Researcher: The target is a thioesterase family protein from a Bdellovibrionales bacterium, possibly just one domain, and the binder is a 75-residue minibinder.

Target sequence: MKFSRELSCHFDLCDPAGILFYGQAFFICHQTIEEFVQHIGIHWEEWFANPKLSVPVRHAEAEYTLPIHAGDKFKAVLQLNKLGSSSVCFEVNLINSKGESCAKVTNIHVFIDRESGKKTNIPGSFEDRLRRYLSA

Starting binder: SPVTIRVRDAAGNVAEVKRPALSPRELNAVLAVHQQADRRGIIKIDFNDDGTEITLILPDASAEDVARRIAEALS

Computed backbone of the complex, before any changes:
């Protein structure tokens, strides 16, 4: 399955040339992950404010292929590239109104036990919900 | 809070830019320098566990040159 949300490229997100500042793609990615987590029925606190579990970003990567201009509408389309025992790789694809990919953002999150500070398995209820969005 | 921006190139050289804080606007400026320094326009970042250190991975550019440009962009 894929999760998507619609966005508008507001002027305050753009460089002086009126093109979405590529650094903003990482913020859009994180916001899309936040909405996705709630969409799949995980309470915000269980993922982002859990006293026993931390899910930090370990690696982020962005490829930019086409500009998004001020005033454009676009979609953020989320799927999982990989689901490990203690990690998840999200891919968020920014797609313009013509259906073209403009940027692909990849976030790798790791699951950490707050008490030990070590990697821990993804909770089974989280894993079951996440697996539905794993790409082929 | 203090942030260390590390810049690592393909030759294994590392340069650092230390900041007492890094606002979202300043982070965007750093990422712009990174994106422009890469021939393919790819941004790659590794994070440490507590968010005090970010590492920019440069396959194409010199760590020293990019760190200098970052420091200039933040001044």
């Amino acid at each position: 399955m894929k999760f998507s949300r619609e966005l508008s490229c507001h002027f305050d997100l753009c460089d002086p040339a009126g093109i979405l500042f590529y650094g903003q793609a990482f913020f859009i990615c994180h916001q899309t992950i936040e909405e996705f987590v709630q969409h799949i029925g995980i309470h915000w606190e269980e993922w982002f404010a859990n006293p026993k579990l931390s899910v930090p970003v370990r690696h982020a990567e962005a490829e930019y292929t086409l500009p998004i201009h001020a005033g454009d509408k676009f979609k953020a389309v989320l799927q999982l590239n990989k689901l490990g025992s203690s990690s998840v790789c999200f891919e968020v694809n920014l797609i313009n109104s013509k259906g073209e990919s403009c940027a692909k953002v990849t976030n790798i999150h790791v699951f950490i036990d707050r008490e030990s500070g070590k990697k821990t398995n993804i909770p089974g209820s989280f894993e079951d919900r996440l697996r539905r969005y794993l790409s082929a | 809070s203090p942030v260390t921006i590390r810049v690592r190139d393909a030759a294994g050289n590392v340069a650092e830019v230390k900041r007492p804080a890094l606002s979202p606007r300043e982070l965007n400026a750093v990422l712009a320098v990174h994106q422009q320094a890469d021939r393919r326009g790819i941004i790659k970042i590794d994070f440490n566990d507590d968010g005090t250190e970010i590492t920019l991975i440069l396959p194409d550019a010199s760590a020293e040159d990019v760190a200098r440009r970052i420091a200039e962009a933040l001044s």

Where do they meet?

Modeller: The target offers a helix carrying Y22, G23 and F26, nearby loop residues including D15 and F21, and a strand from R58 to Y64. The binder's first helix lies against the aromatic residues, while its third strand pairs with the target's strand. All structures and binding effects here are model predictions, untested by experiment.

Researcher: The starting design is the current lead. What do I45Y and D46E do to its third strand?

Modeller: The predicted effect is strongly negative. Binder I45 made backbone hydrogen bonds to target H59 and A60, and D46 hydrogen-bonded to H59. The candidate cannot be placed reliably. Tyrosine may be too bulky here, but either mutation could be responsible.

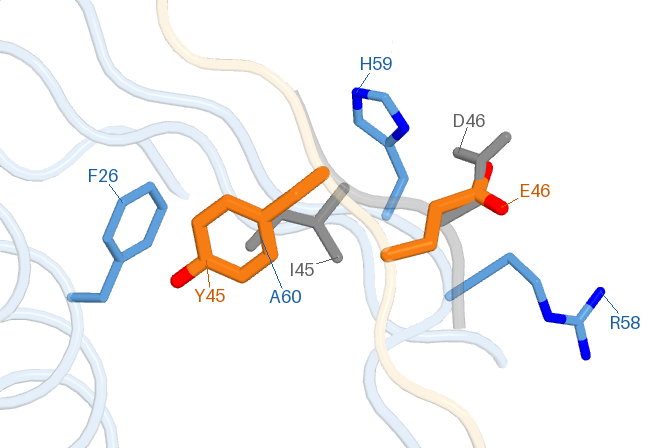
Binder mutations I45Y and D46E by target F26, R58, H59 and A60, with old side chains gray, new ones orange and target residues blue. Throughout, dashed lines are the polar contacts of just the one model drawn; a bond that most other predictions lack is treated as absent in the text.

Researcher: What about Q35P in the first helix?

Modeller: That is less likely to bind, by the model. Binder Q35 rested against target Y22, and with proline the binding position becomes uncertain. Lacking a backbone amide hydrogen, proline may disrupt the helix.

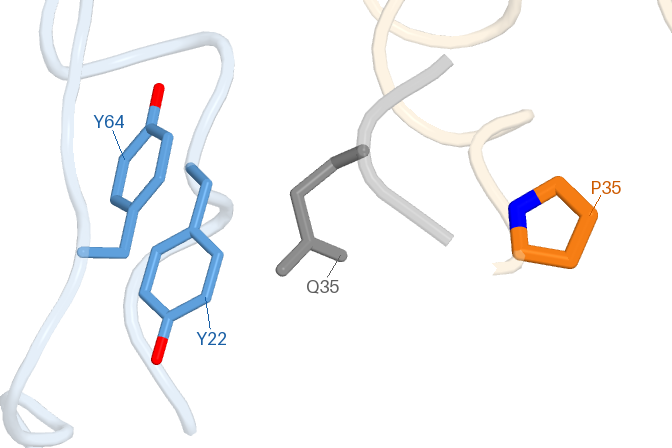
Q35P near target Y22 and Y64, with the candidate laid onto the earlier pose.

Researcher: And A32H in the helix with I43L in the strand?

Modeller: The predicted effect is negative. Binder H32 still touches target F21, and L43 keeps isoleucine's contacts with F26, A62 and Y64. Binder L31 loses target F26, suggesting a shifted helix, though the cause is unclear.

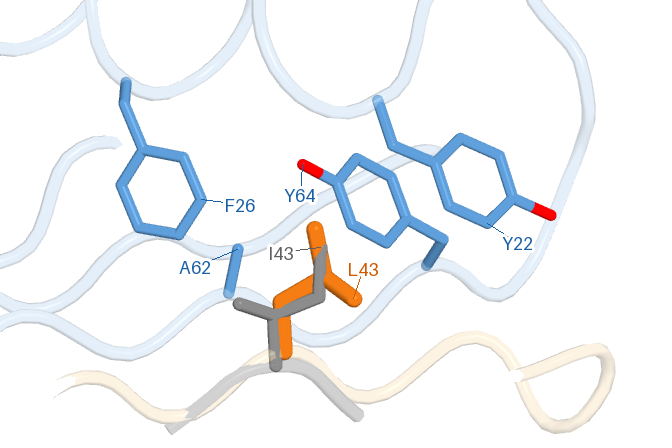
I43L beside target Y22, F26, A62 and Y64.

Researcher: How do the strand mutations K44R and I45L fare?

Modeller: By the model, binding becomes much more likely. Binder K44 only lay against target E61, whereas arginine adds a salt bridge. L45 keeps its backbone bonds and reaches target F26, and binder L31 gains target Y22. Charge pairing and hydrophobic packing could both contribute. This candidate becomes the current lead.

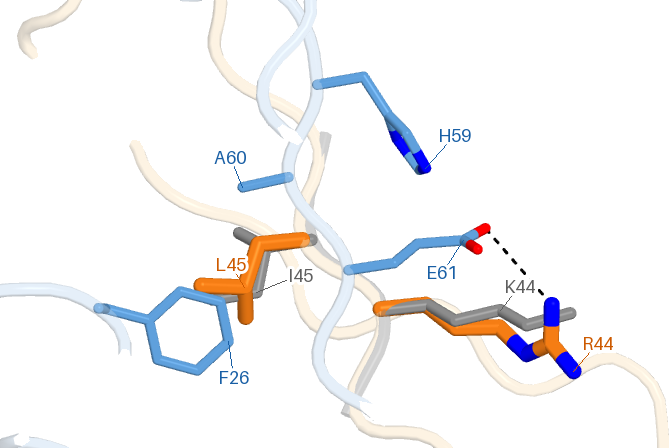
K44R and I45L with target F26, H59, A60 and E61.

Researcher: What happens with L45V?

Modeller: The predicted effect is sharply negative. Valine preserves leucine's backbone bonds to target H59 and A60 but loses F26. It is probably too short, so strand pairing alone seems insufficient here.

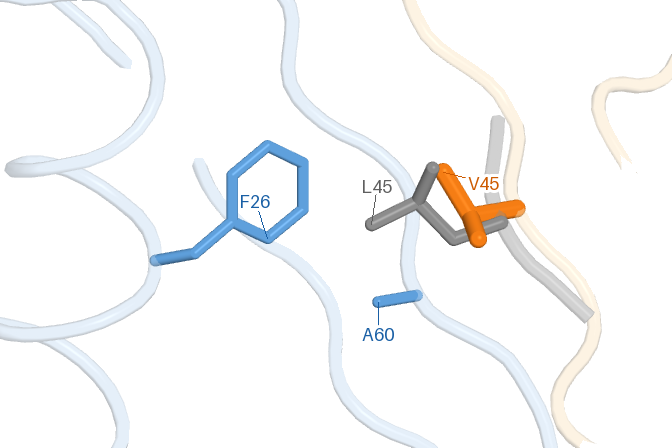
L45V near target F26 and A60.

Researcher: Back in the helix, what does N28I do?

Modeller: The predicted effect is about neutral, so the current lead stays. Binder N28 touched target F21 and hydrogen-bonded to Y22's backbone. Isoleucine gives up that bond but spreads across F21, G23, Q24 and F27. Binder L31 and A32 lose target Y22, so gains and losses may cancel.

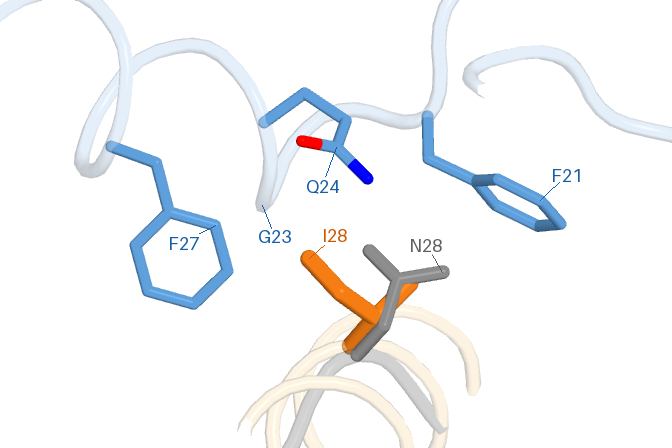
N28I with target F21, G23, Q24 and F27, the old binder laid onto the new pose.

Researcher: Suppose Q35I in the helix comes with R44W in the strand.

Modeller: That candidate is far less likely to bind, by the model, and has no dependable placement. Binder Q35 only grazed target Y22, but R44 formed the salt bridge to E61, which tryptophan cannot replace. That loss is a plausible cause, though Q35I may contribute.

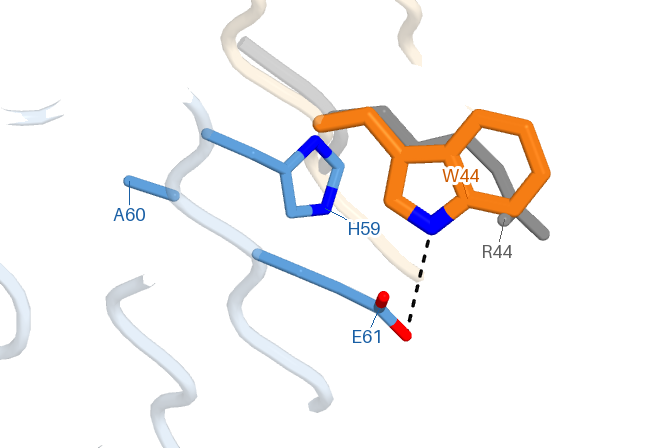
R44W beside target H59, A60 and E61.

Researcher: What about R25T and L31D, both in the helix?

Modeller: The predicted effect is heavily negative, and no clear binding arrangement emerges. Binder R25 merely brushed target P16 and F21, while L31 sat against Y22. Burying aspartate's charge by that ring is probably costly, although the mutations cannot be separated.

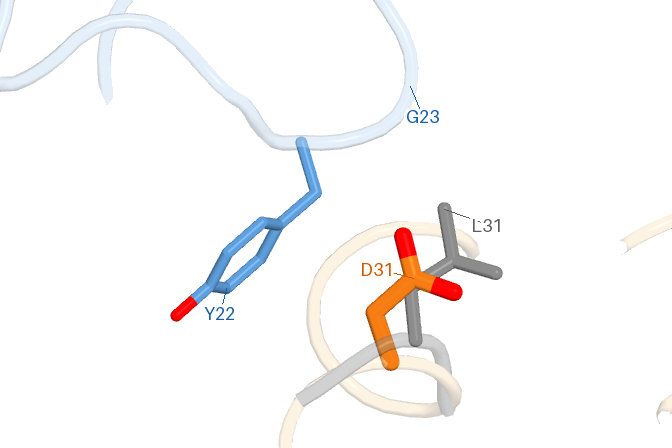
L31D near target Y22 and G23, with the candidate laid onto the earlier pose.

Researcher: And I42K with D46E, along the strand?

Modeller: Binding is less likely, by the model. Binder I42 lay against target E61 and E63; lysine keeps E63 and forms a salt bridge with E61. However, E46 loses aspartate's hydrogen bond to target H59, and binder F47 loses packing against target R58 and H59. The new charge pair apparently cannot offset loosening farther along.

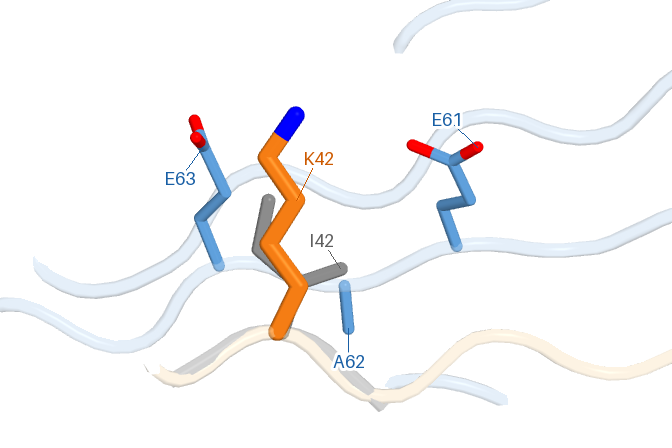
I42K with target E61, A62 and E63.

Researcher: How does A32P in the helix fare with L45I in the strand?

Modeller: The predicted effect is negative. Binder position 32 moves from target Y22 to F21, and I45 retains F26 but loses the backbone bond to H59. Binder Q35 and R39 gain hydrogen bonds, while N28 and L31 let go of target Y22. Proline may distort the helix, but the reversion to isoleucine could also matter.

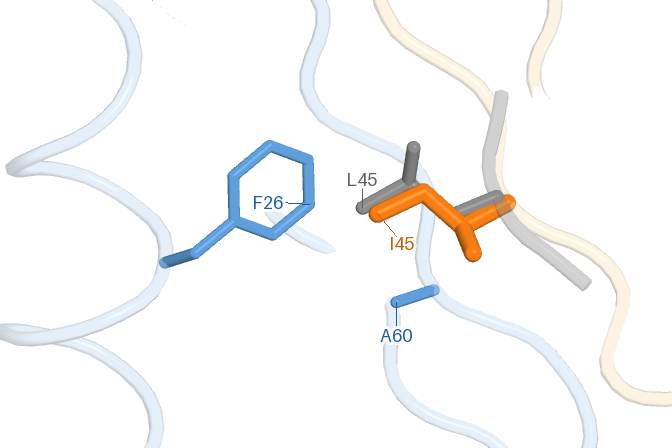
L45I beside target F26 and A60.

Researcher: What do N28Y and A32F do in the helix?

Modeller: The model makes binding much less likely. Binder Y28 touches target F21 and F27 but loses asparagine's bond to Y22, and F32 contacts F21 instead of Y22. Binder L31 also loses target Y22. Together, the rings may crowd the helix out of position.

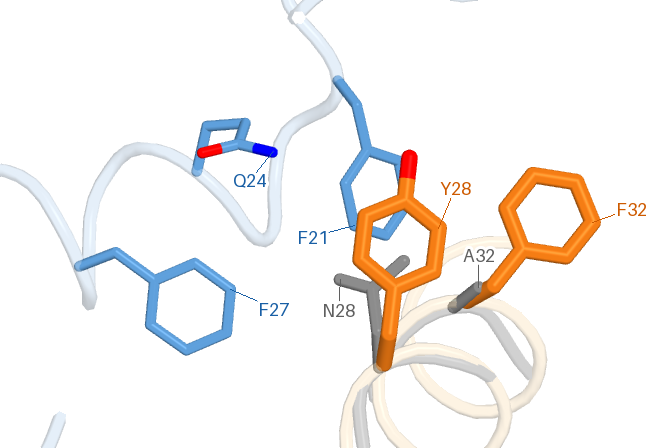
N28Y and A32F with target F21, Q24 and F27, the old binder laid onto the new pose.

Researcher: And R25E in the helix with I42T in the strand?

Modeller: The predicted effect is negative. Binder position 25 loses its faint contact, and T42 only skims target A62 and E63, where isoleucine lay against E61 and E63. Binder N28, L31 and I43 lose contacts with target Y22. Threonine may offer too little nonpolar surface, though the charge reversal could contribute.

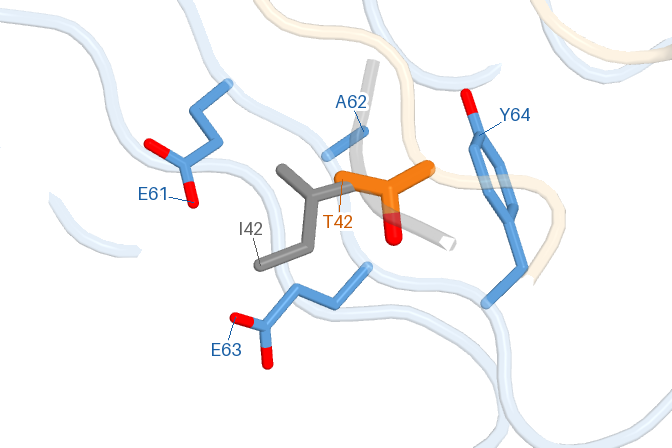
I42T near target E61, A62, E63 and Y64.

Researcher: What about the helix mutations N28S and Q35L?

Modeller: This candidate is less likely to bind, by the model. Binder L35 settles against target Y22 and Y64, where glutamine made little contact. S28 keeps target F21 but loses the bond to Y22, and binder I43 loses that ring too. The contacts don't clearly explain the decline.

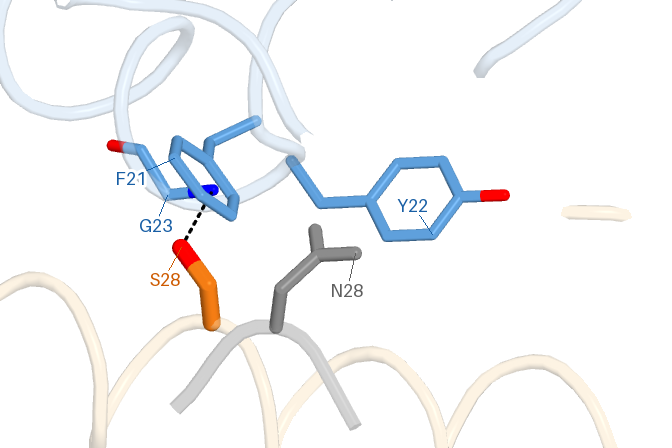
N28S beside target F21, Y22 and G23.

Researcher: What does P24F do, early in the helix?

Modeller: Predicted binding is essentially unchanged, and the current lead stands. Binder P24 hardly met target F21, whereas phenylalanine covers F21, G23, Q24 and F27. As with N28I, covering this patch brings no net gain, and binder I42 loses target E61.

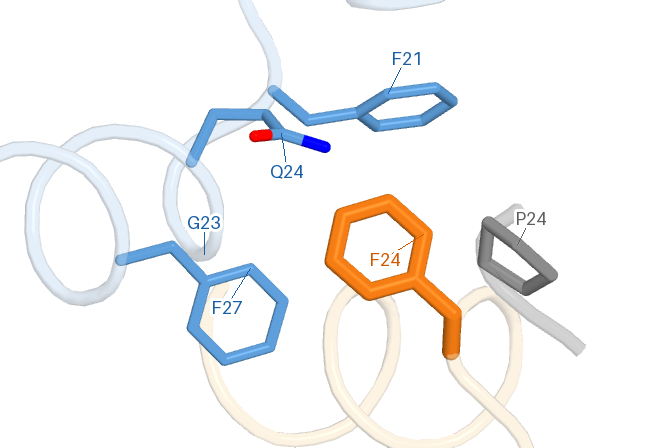
P24F with target F21, G23, Q24 and F27.

Researcher: And I43S in the strand?

Modeller: The predicted effect is strongly negative, leaving the binder's placement unresolved. Binder I43 nestled among target Y22, F26 and Y64 while its backbone paired with A62. Small, polar serine probably leaves that aromatic pocket unfilled.

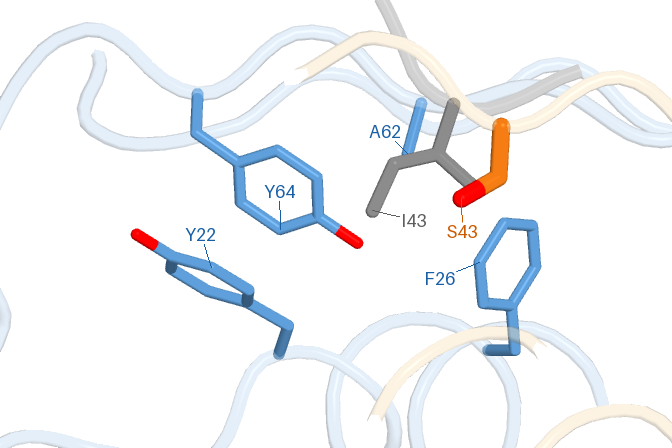
I43S among target Y22, F26, A62 and Y64.

Researcher: How about L31F in the helix?

Modeller: It is more likely to bind, by the model, and becomes the current lead. Binder L31 touched only target Y22; phenylalanine also reaches G23 and F26. Glycine has no side chain, which probably leaves room for a broad ring between the aromatics.

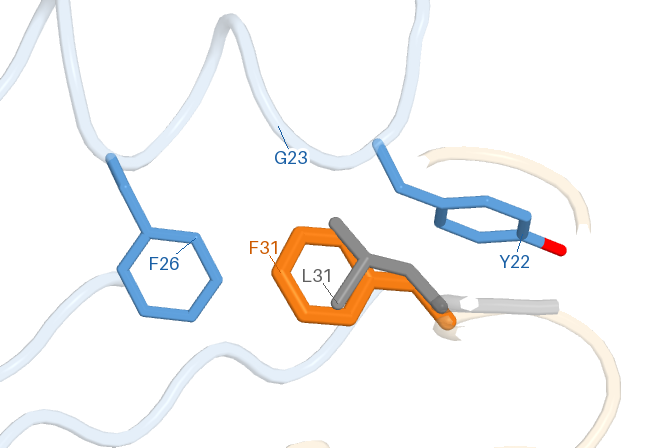
L31F against target Y22, G23 and F26.

Researcher: What about H34A in the helix with D46S in the strand?

Modeller: The predicted effect is strongly positive, and both mutations are kept. Binder H34 had no stable contact, and alanine just brushes target Y22. S46 preserves aspartate's hydrogen bond to target H59. Binder Q35 gains a hydrogen bond to target D15, and F31 trades Y22 for F21. Smaller side chains may let the binder settle differently, but neither mutation can be credited alone.

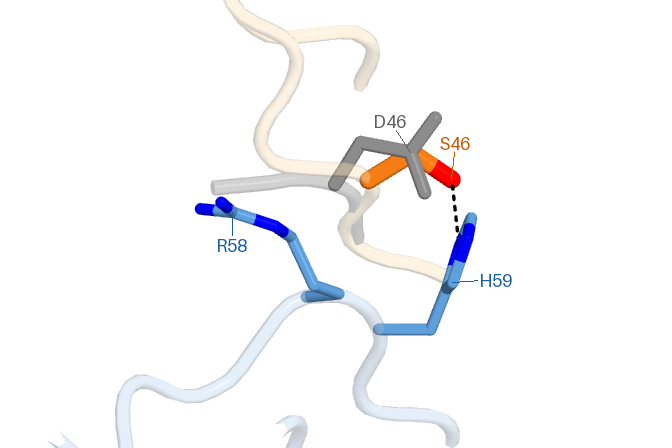
D46S beside target R58 and H59.

Researcher: Which design is best overall, and what does this target want?

Modeller: That last candidate, carrying L31F, H34A, K44R, I45L and D46S. It is far more likely to bind than the start, by the model, with a confidently predicted interface.

Final binder: SPVTIRVRDAAGNVAEVKRPALSPRELNAVFAVAQQADRRGIIRLSFNDDGTEITLILPDASAEDVARRIAEALS

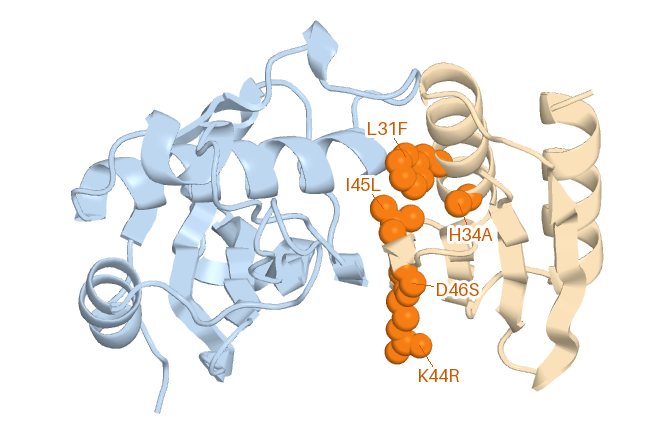
The whole final complex, with the target pale blue, the binder pale orange and side chains that differ from the start as orange spheres.

Modeller: The predictions favor a binder strand paired with target R58 to Y64, anchored by hydrophobic side chains: binder I43 among target Y22, F26 and Y64, L45 reaching F26, and F47 against V57 and R58. On the strand's other face, they favor binder I42 along target E61 and E63, R44 pairing with E61, and a short hydrogen-bonding residue at 46 for H59.

In the binder's helix, they favor phenylalanine at 31 over target G23 and F26, alanine at 34 alongside S46, and Q35 bonding to target D15, which binder R39 also meets in a salt bridge.

They disfavor shrinking binder 43 or 45 and putting proline at 35. Combinations with aspartate at 31, tryptophan at 44, glutamate at 46 or rings at both 28 and 32 also fare poorly, and extra coverage around target Q24 and F27 brings no predicted gain.